# Recognition of CbpM by a helical minibinder

The target is the chaperone modulatory protein CbpM from Acetobacteraceae, and the sequence shown may represent one domain of it.

Target sequence: MITLETLCVRIGNVPVADVQEWIDSDWLRPEGARGHYLFREIDEARAHLIRELREDMGINDEGMPVILSLLDQLYAARRQMRRLREAISVPRENELRSRVRALLASMHD

The binder is an 86-residue helical miniprotein.

Starting sequence: PSKIMREFLELKEELSKKYSQEEVFMIIFGIATLATYAVFLKVLELLEEGDPKKEEELEEKIKELNQYEDAMDYFDKRFEEYKKSR

The site on CbpM is helical. At one end, the acidic E52 and D56 lie among L49, L53 and M57. A largely nonpolar stretch runs from L71, L74 and Y75 through M81 to L84 and I88, bordered by the basic R78, R82 and R85, with V100 and L104 beyond. The binder meets this surface with its second and third helices.

All structures and binding effects described here are computed predictions rather than measurements. Each mutant is made from, and compared with, the best design so far, called the template.

## Mutant 1: E69L

E69L improves predicted binding. The glutamate, in binder helix 3, forms a salt bridge with target R85, whereas the leucine rests against the same arginine. An arginine offers a hydrocarbon stem as well as a charge, and nonpolar contact may be worth more at this position. The mutant becomes the template.

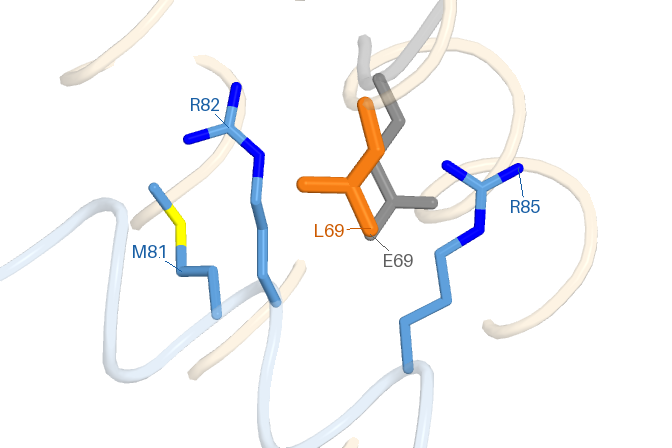
E69L beside target M81, R82 and R85, with the old side chain in gray, the new one in orange and target residues in blue. The close-ups each come from a single predicted structure, whose polar contacts are dashed; a bond that most other predictions lack is treated as absent in the text.

## Mutant 2: E23F/E48V/K83D

E23F/E48V/K83D ranks far worse and is set aside. In binder helix 2, F23 gives up the contact with target M57, while position 48 remains marginal. In helix 3, D83 loses the salt bridge to target E52. Placing an acid near an acidic patch is a plausible cause, although the edits are not tested separately.

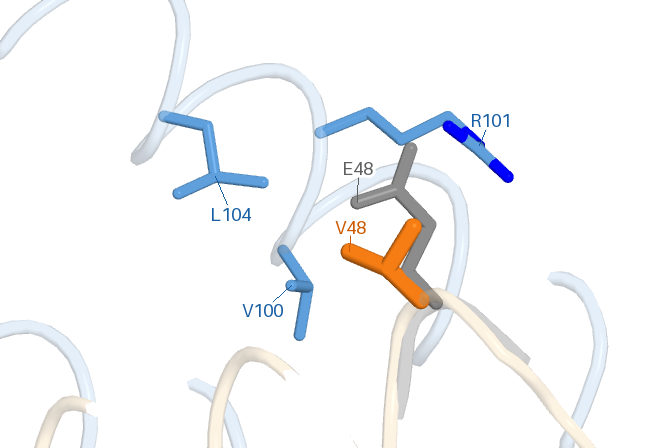
E48V with target V100, R101 and L104.

## Mutant 3: E22T/G30V/K83R

E22T/G30V/K83R is predicted to bind better. In helix 2, threonine replaces a negative charge near target D56, hydrogen-bonds to that residue and fits against target E52 and M57. Binder R83 keeps the salt bridge to target E52 and adds close packing, while V30, like the glycine, only grazes target L74. A better match to the acidic patch probably accounts for the gain. All three edits enter the template.

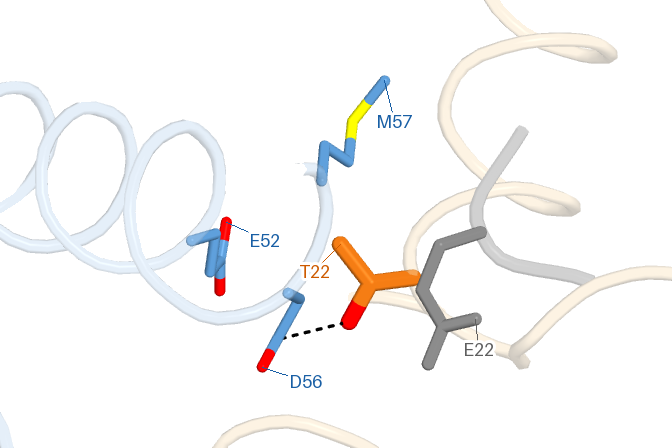
E22T with target E52, D56 and M57.

## Mutant 4: T22K/R83K

With T22K/R83K, predicted binding is reduced. Binder K22 still meets target D56 but lacks the threonine's hydrogen bond and its contacts with target E52 and M57. Binder K83 scarcely reaches target E52. Positive charge alone seems insufficient at this patch, and the template retains T22 and R83.

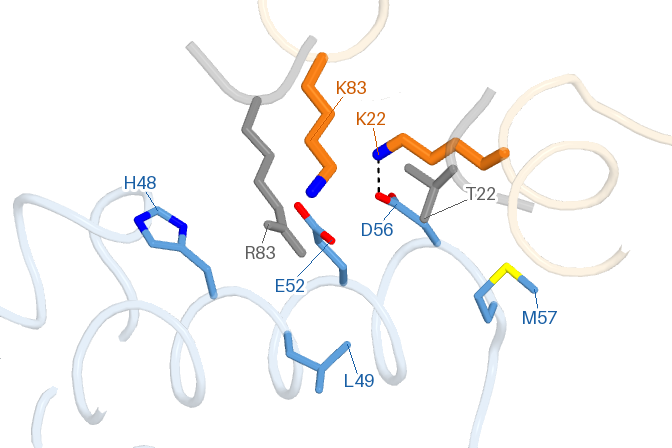
T22K and R83K with target H48, L49, E52, D56 and M57.

## Mutant 5: T36I/R83H

T36I/R83H is far inferior by the score. In the template, T36 of helix 2 lies against target M81, and R83 pairs with target E52. The mutant cannot be placed reliably on the target, so its contacts are unknown. Isoleucine may crowd the interface, or the shorter, mostly neutral histidine may fail to replace the salt bridge. Neither edit is kept.

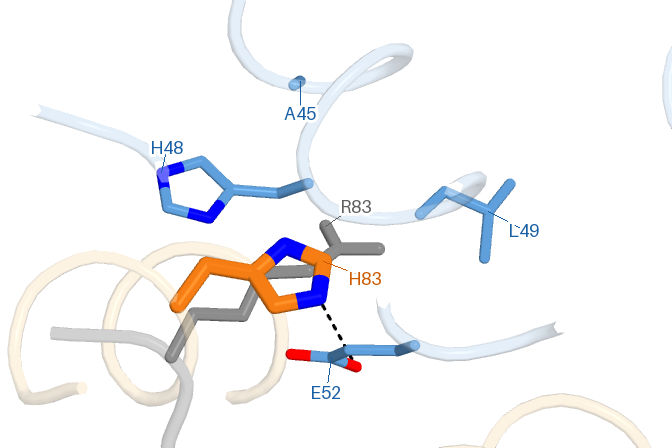
R83H with target A45, H48, L49 and E52.

## Mutant 6: T33D

The T33D mutant is expected to be a much weaker binder. Threonine, in the middle of helix 2, contacts target L74 and R78 and hydrogen-bonds to the arginine. Aspartate makes a salt bridge there instead, but binder F29 loses target L71 and L74, and binder M26 also loses L71. The new ion pair probably cannot repay the cost of burying a carboxylate and disturbing nonpolar packing. T33 stays.

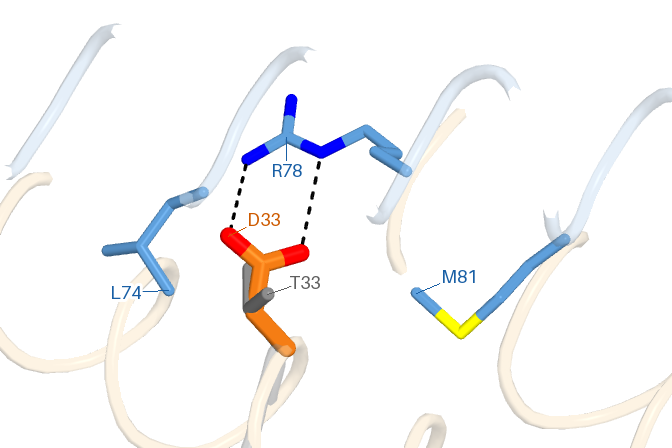
T33D with target L74, R78 and M81.

## Mutant 7: I4T/F40Y/E59K

I4T/F40Y/E59K leaves predicted binding essentially unchanged. Binder positions 4 and 59, in helices 1 and 3, make no lasting target contact before or after. In helix 2, Y40 preserves the phenylalanine's contacts with target Q80, M81 and L84, though not M107. Either aromatic ring appears to serve, and the template stands.

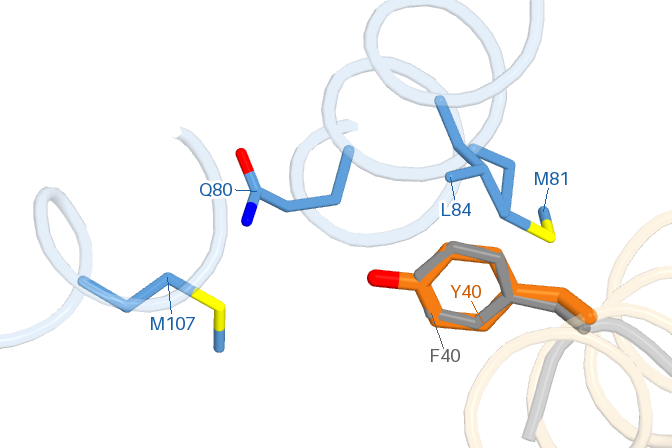
F40Y with target Q80, M81, L84 and M107.

## Mutant 8: L44I

L44I ranks about the same as the template and is not adopted. Both isomers, late in helix 2, lie against target L84 and L104. This nonpolar surface seems indifferent to where the side chain branches.

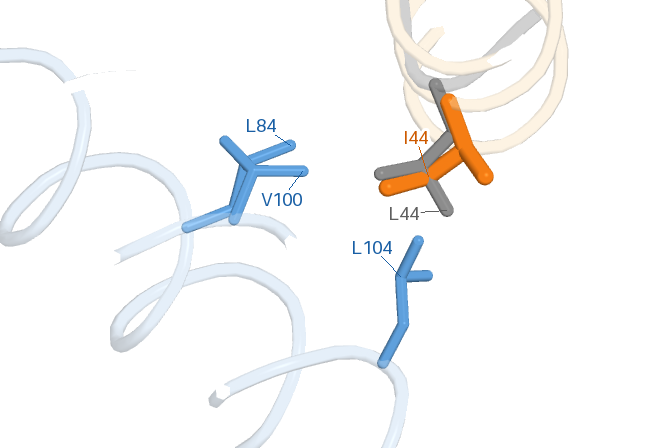
L44I with target L84, V100 and L104.

## Mutant 9: Y37A/L44A/D73P

Predicted binding is greatly reduced by Y37A/L44A/D73P, and no dependable model of the complex emerges. In the template, Y37 covers target A77 and M81, L44 meets target L84 and L104, and D73 forms salt bridges with target R82 and R85. The alanines strip nonpolar surface from helix 2, while proline removes a charge and may distort helix 3. Any of these could contribute, and all are discarded.

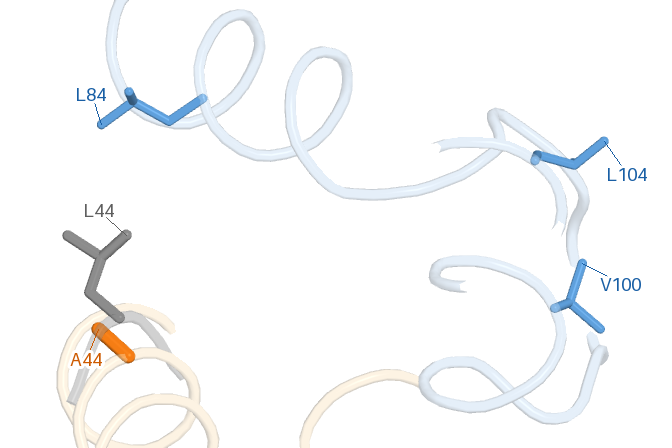
L44A with target L84, V100 and L104.

## Mutant 10: T36L/D70Y/R86W

T36L/D70Y/R86W is predicted to bind far worse and is dropped. The edits enlarge the side chain facing target M81 and remove the charges that link binder D70 to target R85 and binder R86 to target D56. The bound arrangement is too uncertain to show what replaces these contacts. Mutant 5 also enlarges position 36, which suggests limited room there, but neither case isolates that edit.

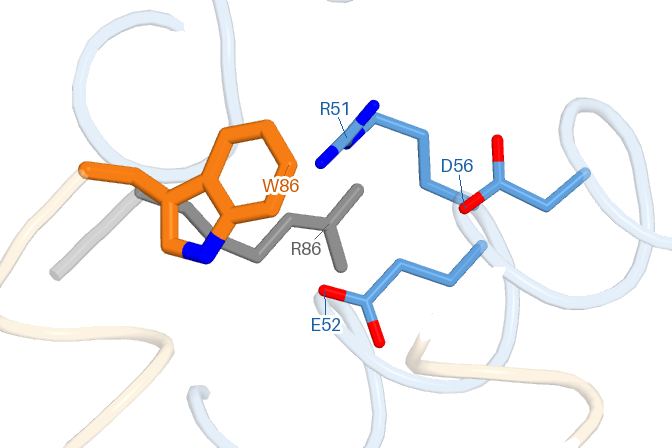
R86W with target R51, E52 and D56.

## Mutant 11: L34M/F79M

By the score, L34M/F79M is about level with the template, which is retained. Position 34 in helix 2 loses an already faint contact with target L74. In helix 3, M79 only brushes target E52, against which the phenylalanine rests. Neither template contact appears to contribute much.

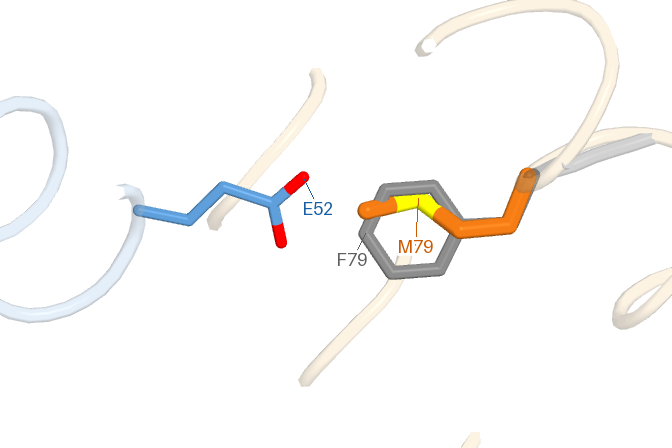
F79M with target E52.

## Mutant 12: F29Q/I62F/F79K

F29Q/I62F/F79K ranks far worse. Binder F29, in helix 2, spans target L71, L74, Y75 and R78; glutamine gains a hydrogen bond to Y75 but loses L71 and R78. Binder K79 forms a salt bridge with target E52 as binder R83 loses its own, and position 62 keeps its contact with target I88. Loss of the ring at position 29 is a likely cause, though not an isolated one. The template is unchanged.

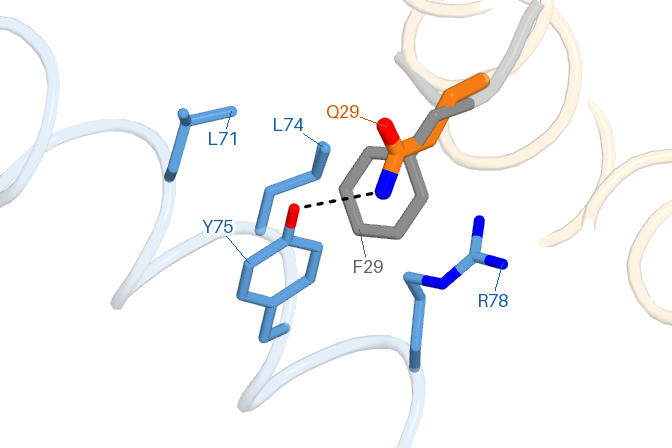
F29Q with target L71, L74, Y75 and R78.

## Mutant 13: D70E/R83K

D70E/R83K is expected to give a weaker binder and is not carried forward. Both charges are conserved, yet E70 in helix 3 loses the salt bridge to target R85. Binder K83 still pairs with target E52, but binder T22 and F79 no longer lie against that glutamate. Side-chain length and shape thus seem to matter alongside charge.

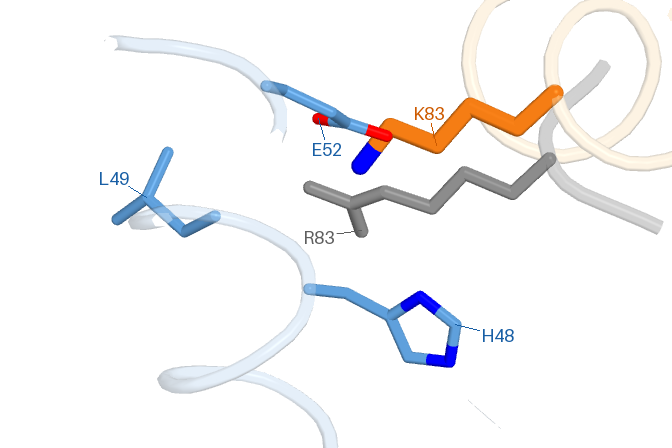
R83K with target H48, L49 and E52.

## Mutant 14: S20N/F79H

S20N/F79H is superior by the score. In the loop before helix 2, serine hardly reaches target D56, whereas asparagine hydrogen-bonds to its backbone. Binder H79 keeps a ring against target E52 and adds a hydrogen bond that phenylalanine cannot make. Both edits offer donors to an oxygen-rich patch, and either or both may explain the gain. This mutant becomes the template.

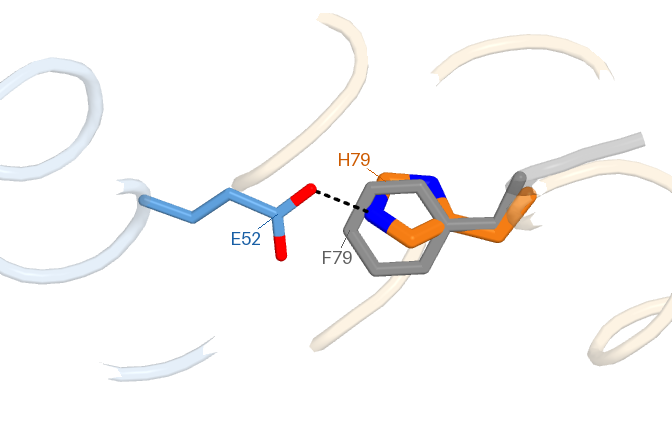
F79H with target E52.

## Mutant 15: F29L/F40M

F29L/F40M is predicted to bind worse. Binder L29 retains target Y75 but loses L71, L74 and R78, while binder M40 retains target M81 and L84 but loses Q80. Both replacements are hydrophobic, so the missing property is probably the breadth of an aromatic ring at one or both positions. The phenylalanines remain in the template.

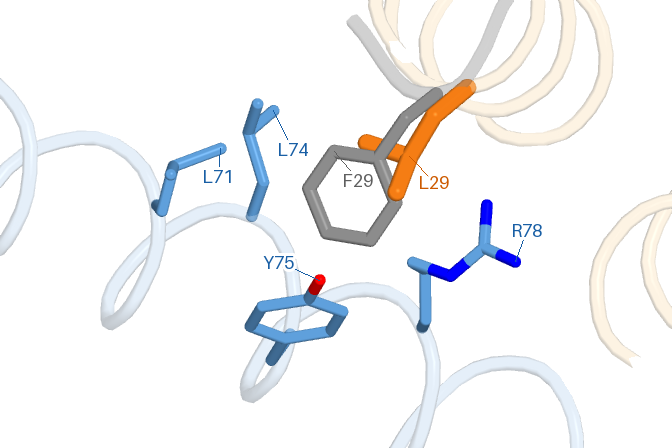
F29L with target L71, L74, Y75 and R78.

## Mutant 16: F29I/L69E

F29I/L69E reduces predicted binding and is set aside. Of the phenylalanine's target partners, isoleucine keeps only R78. Binder E69 regains its salt bridge with target R85 and touches R82, but gives up the leucine's contact with target M81. The result agrees with mutant 1, and lost nonpolar packing at both positions may contribute.

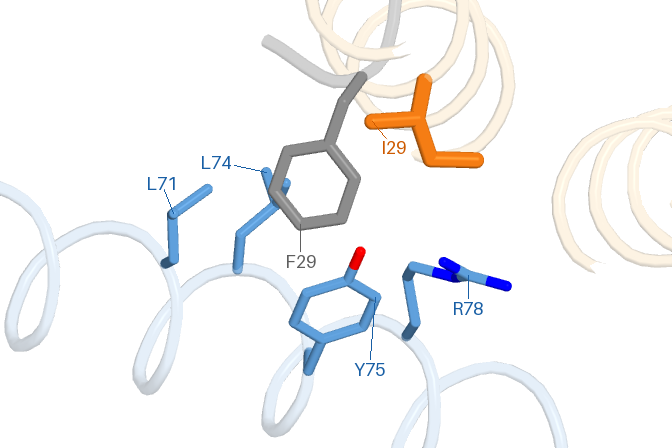
F29I with target L71, L74, Y75 and R78.

## Mutant 17: E48Q/R86E

Predicted binding is about the same with E48Q/R86E. Binder Q48 settles more closely against target L104. At the binder's C terminus, the charge reversal exchanges a salt bridge with target D56 for one with target R51, leaving like charges close at D56. The chain end seems able to find a partner with either charge. The template stays as it is.

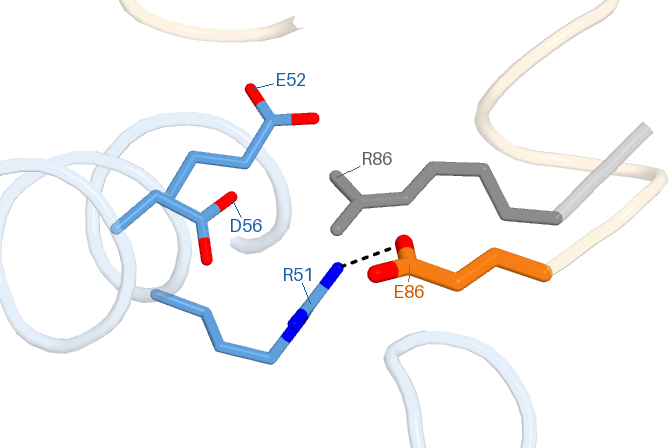
R86E with target R51, E52 and D56.

## Mutant 18: M26F/F29H/A32P

M26F/F29H/A32P ranks far worse and is not adopted. Binder F26 extends the methionine's contacts with target L49 and M57 to E52, L53 and L71. Binder H29, however, holds only target Y75, to which it hydrogen-bonds, and P32 loses the alanine's slight contact with target R78. A polar ring at position 29 and a proline within helix 2 probably outweigh any benefit at position 26.

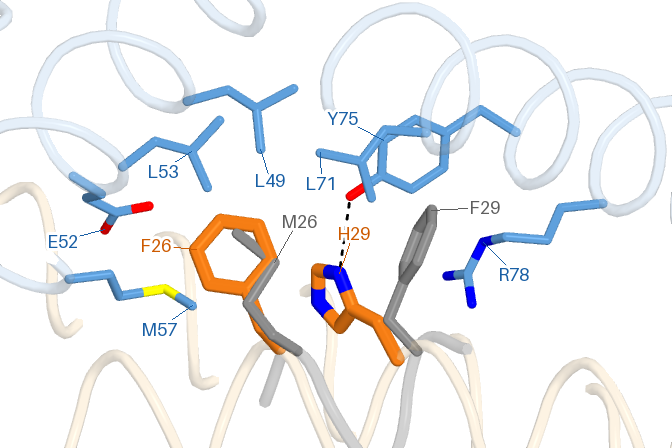
M26F and F29H with target L49, E52, L53, M57, L71, Y75 and R78.

## The final design and what the site favors

The best design of the series is mutant 14, which carries S20N/E22T/G30V/E69L/F79H/K83R. It ranks far better than the starting design, and its interface is predicted with confidence.

Final sequence: PSKIMREFLELKEELSKKYNQTEVFMIIFVIATLATYAVFLKVLELLEEGDPKKEEELEEKIKELNQYLDAMDYFDKRHEEYRKSR

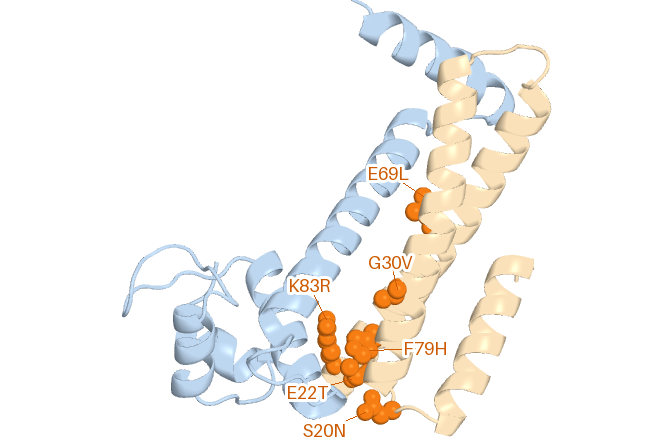
The final complex, with the target in pale blue, the binder in pale orange and side chains that differ from the start as orange spheres.

The predictions favor a largely nonpolar face on binder helix 2. Phenylalanine at position 29 spans target L71, L74, Y75 and R78, and every mutant replacing it ranks lower, although each carries other edits too. Binder T33 and T36 fit as small, neutral side chains, Y37 covers target A77 and M81, and an aromatic residue at 40 and leucine or isoleucine at 44 meet target L84. On helix 3, leucine is preferred to glutamate at 69, while D70, D73 and D76 pair with the target's border of R78, R82 and R85.

Around target E52 and D56, the predictions favor well-placed hydrogen-bond donors, supplied by binder N20, T22, H79 and R83. Peripheral binder positions such as 34, 48 and 86 tolerate at least some change. The features to avoid are an acid at 33 and, on the less direct evidence of combined edits, an acid at 83, smaller or polar residues at 29, added bulk at 36 and proline within either binding helix.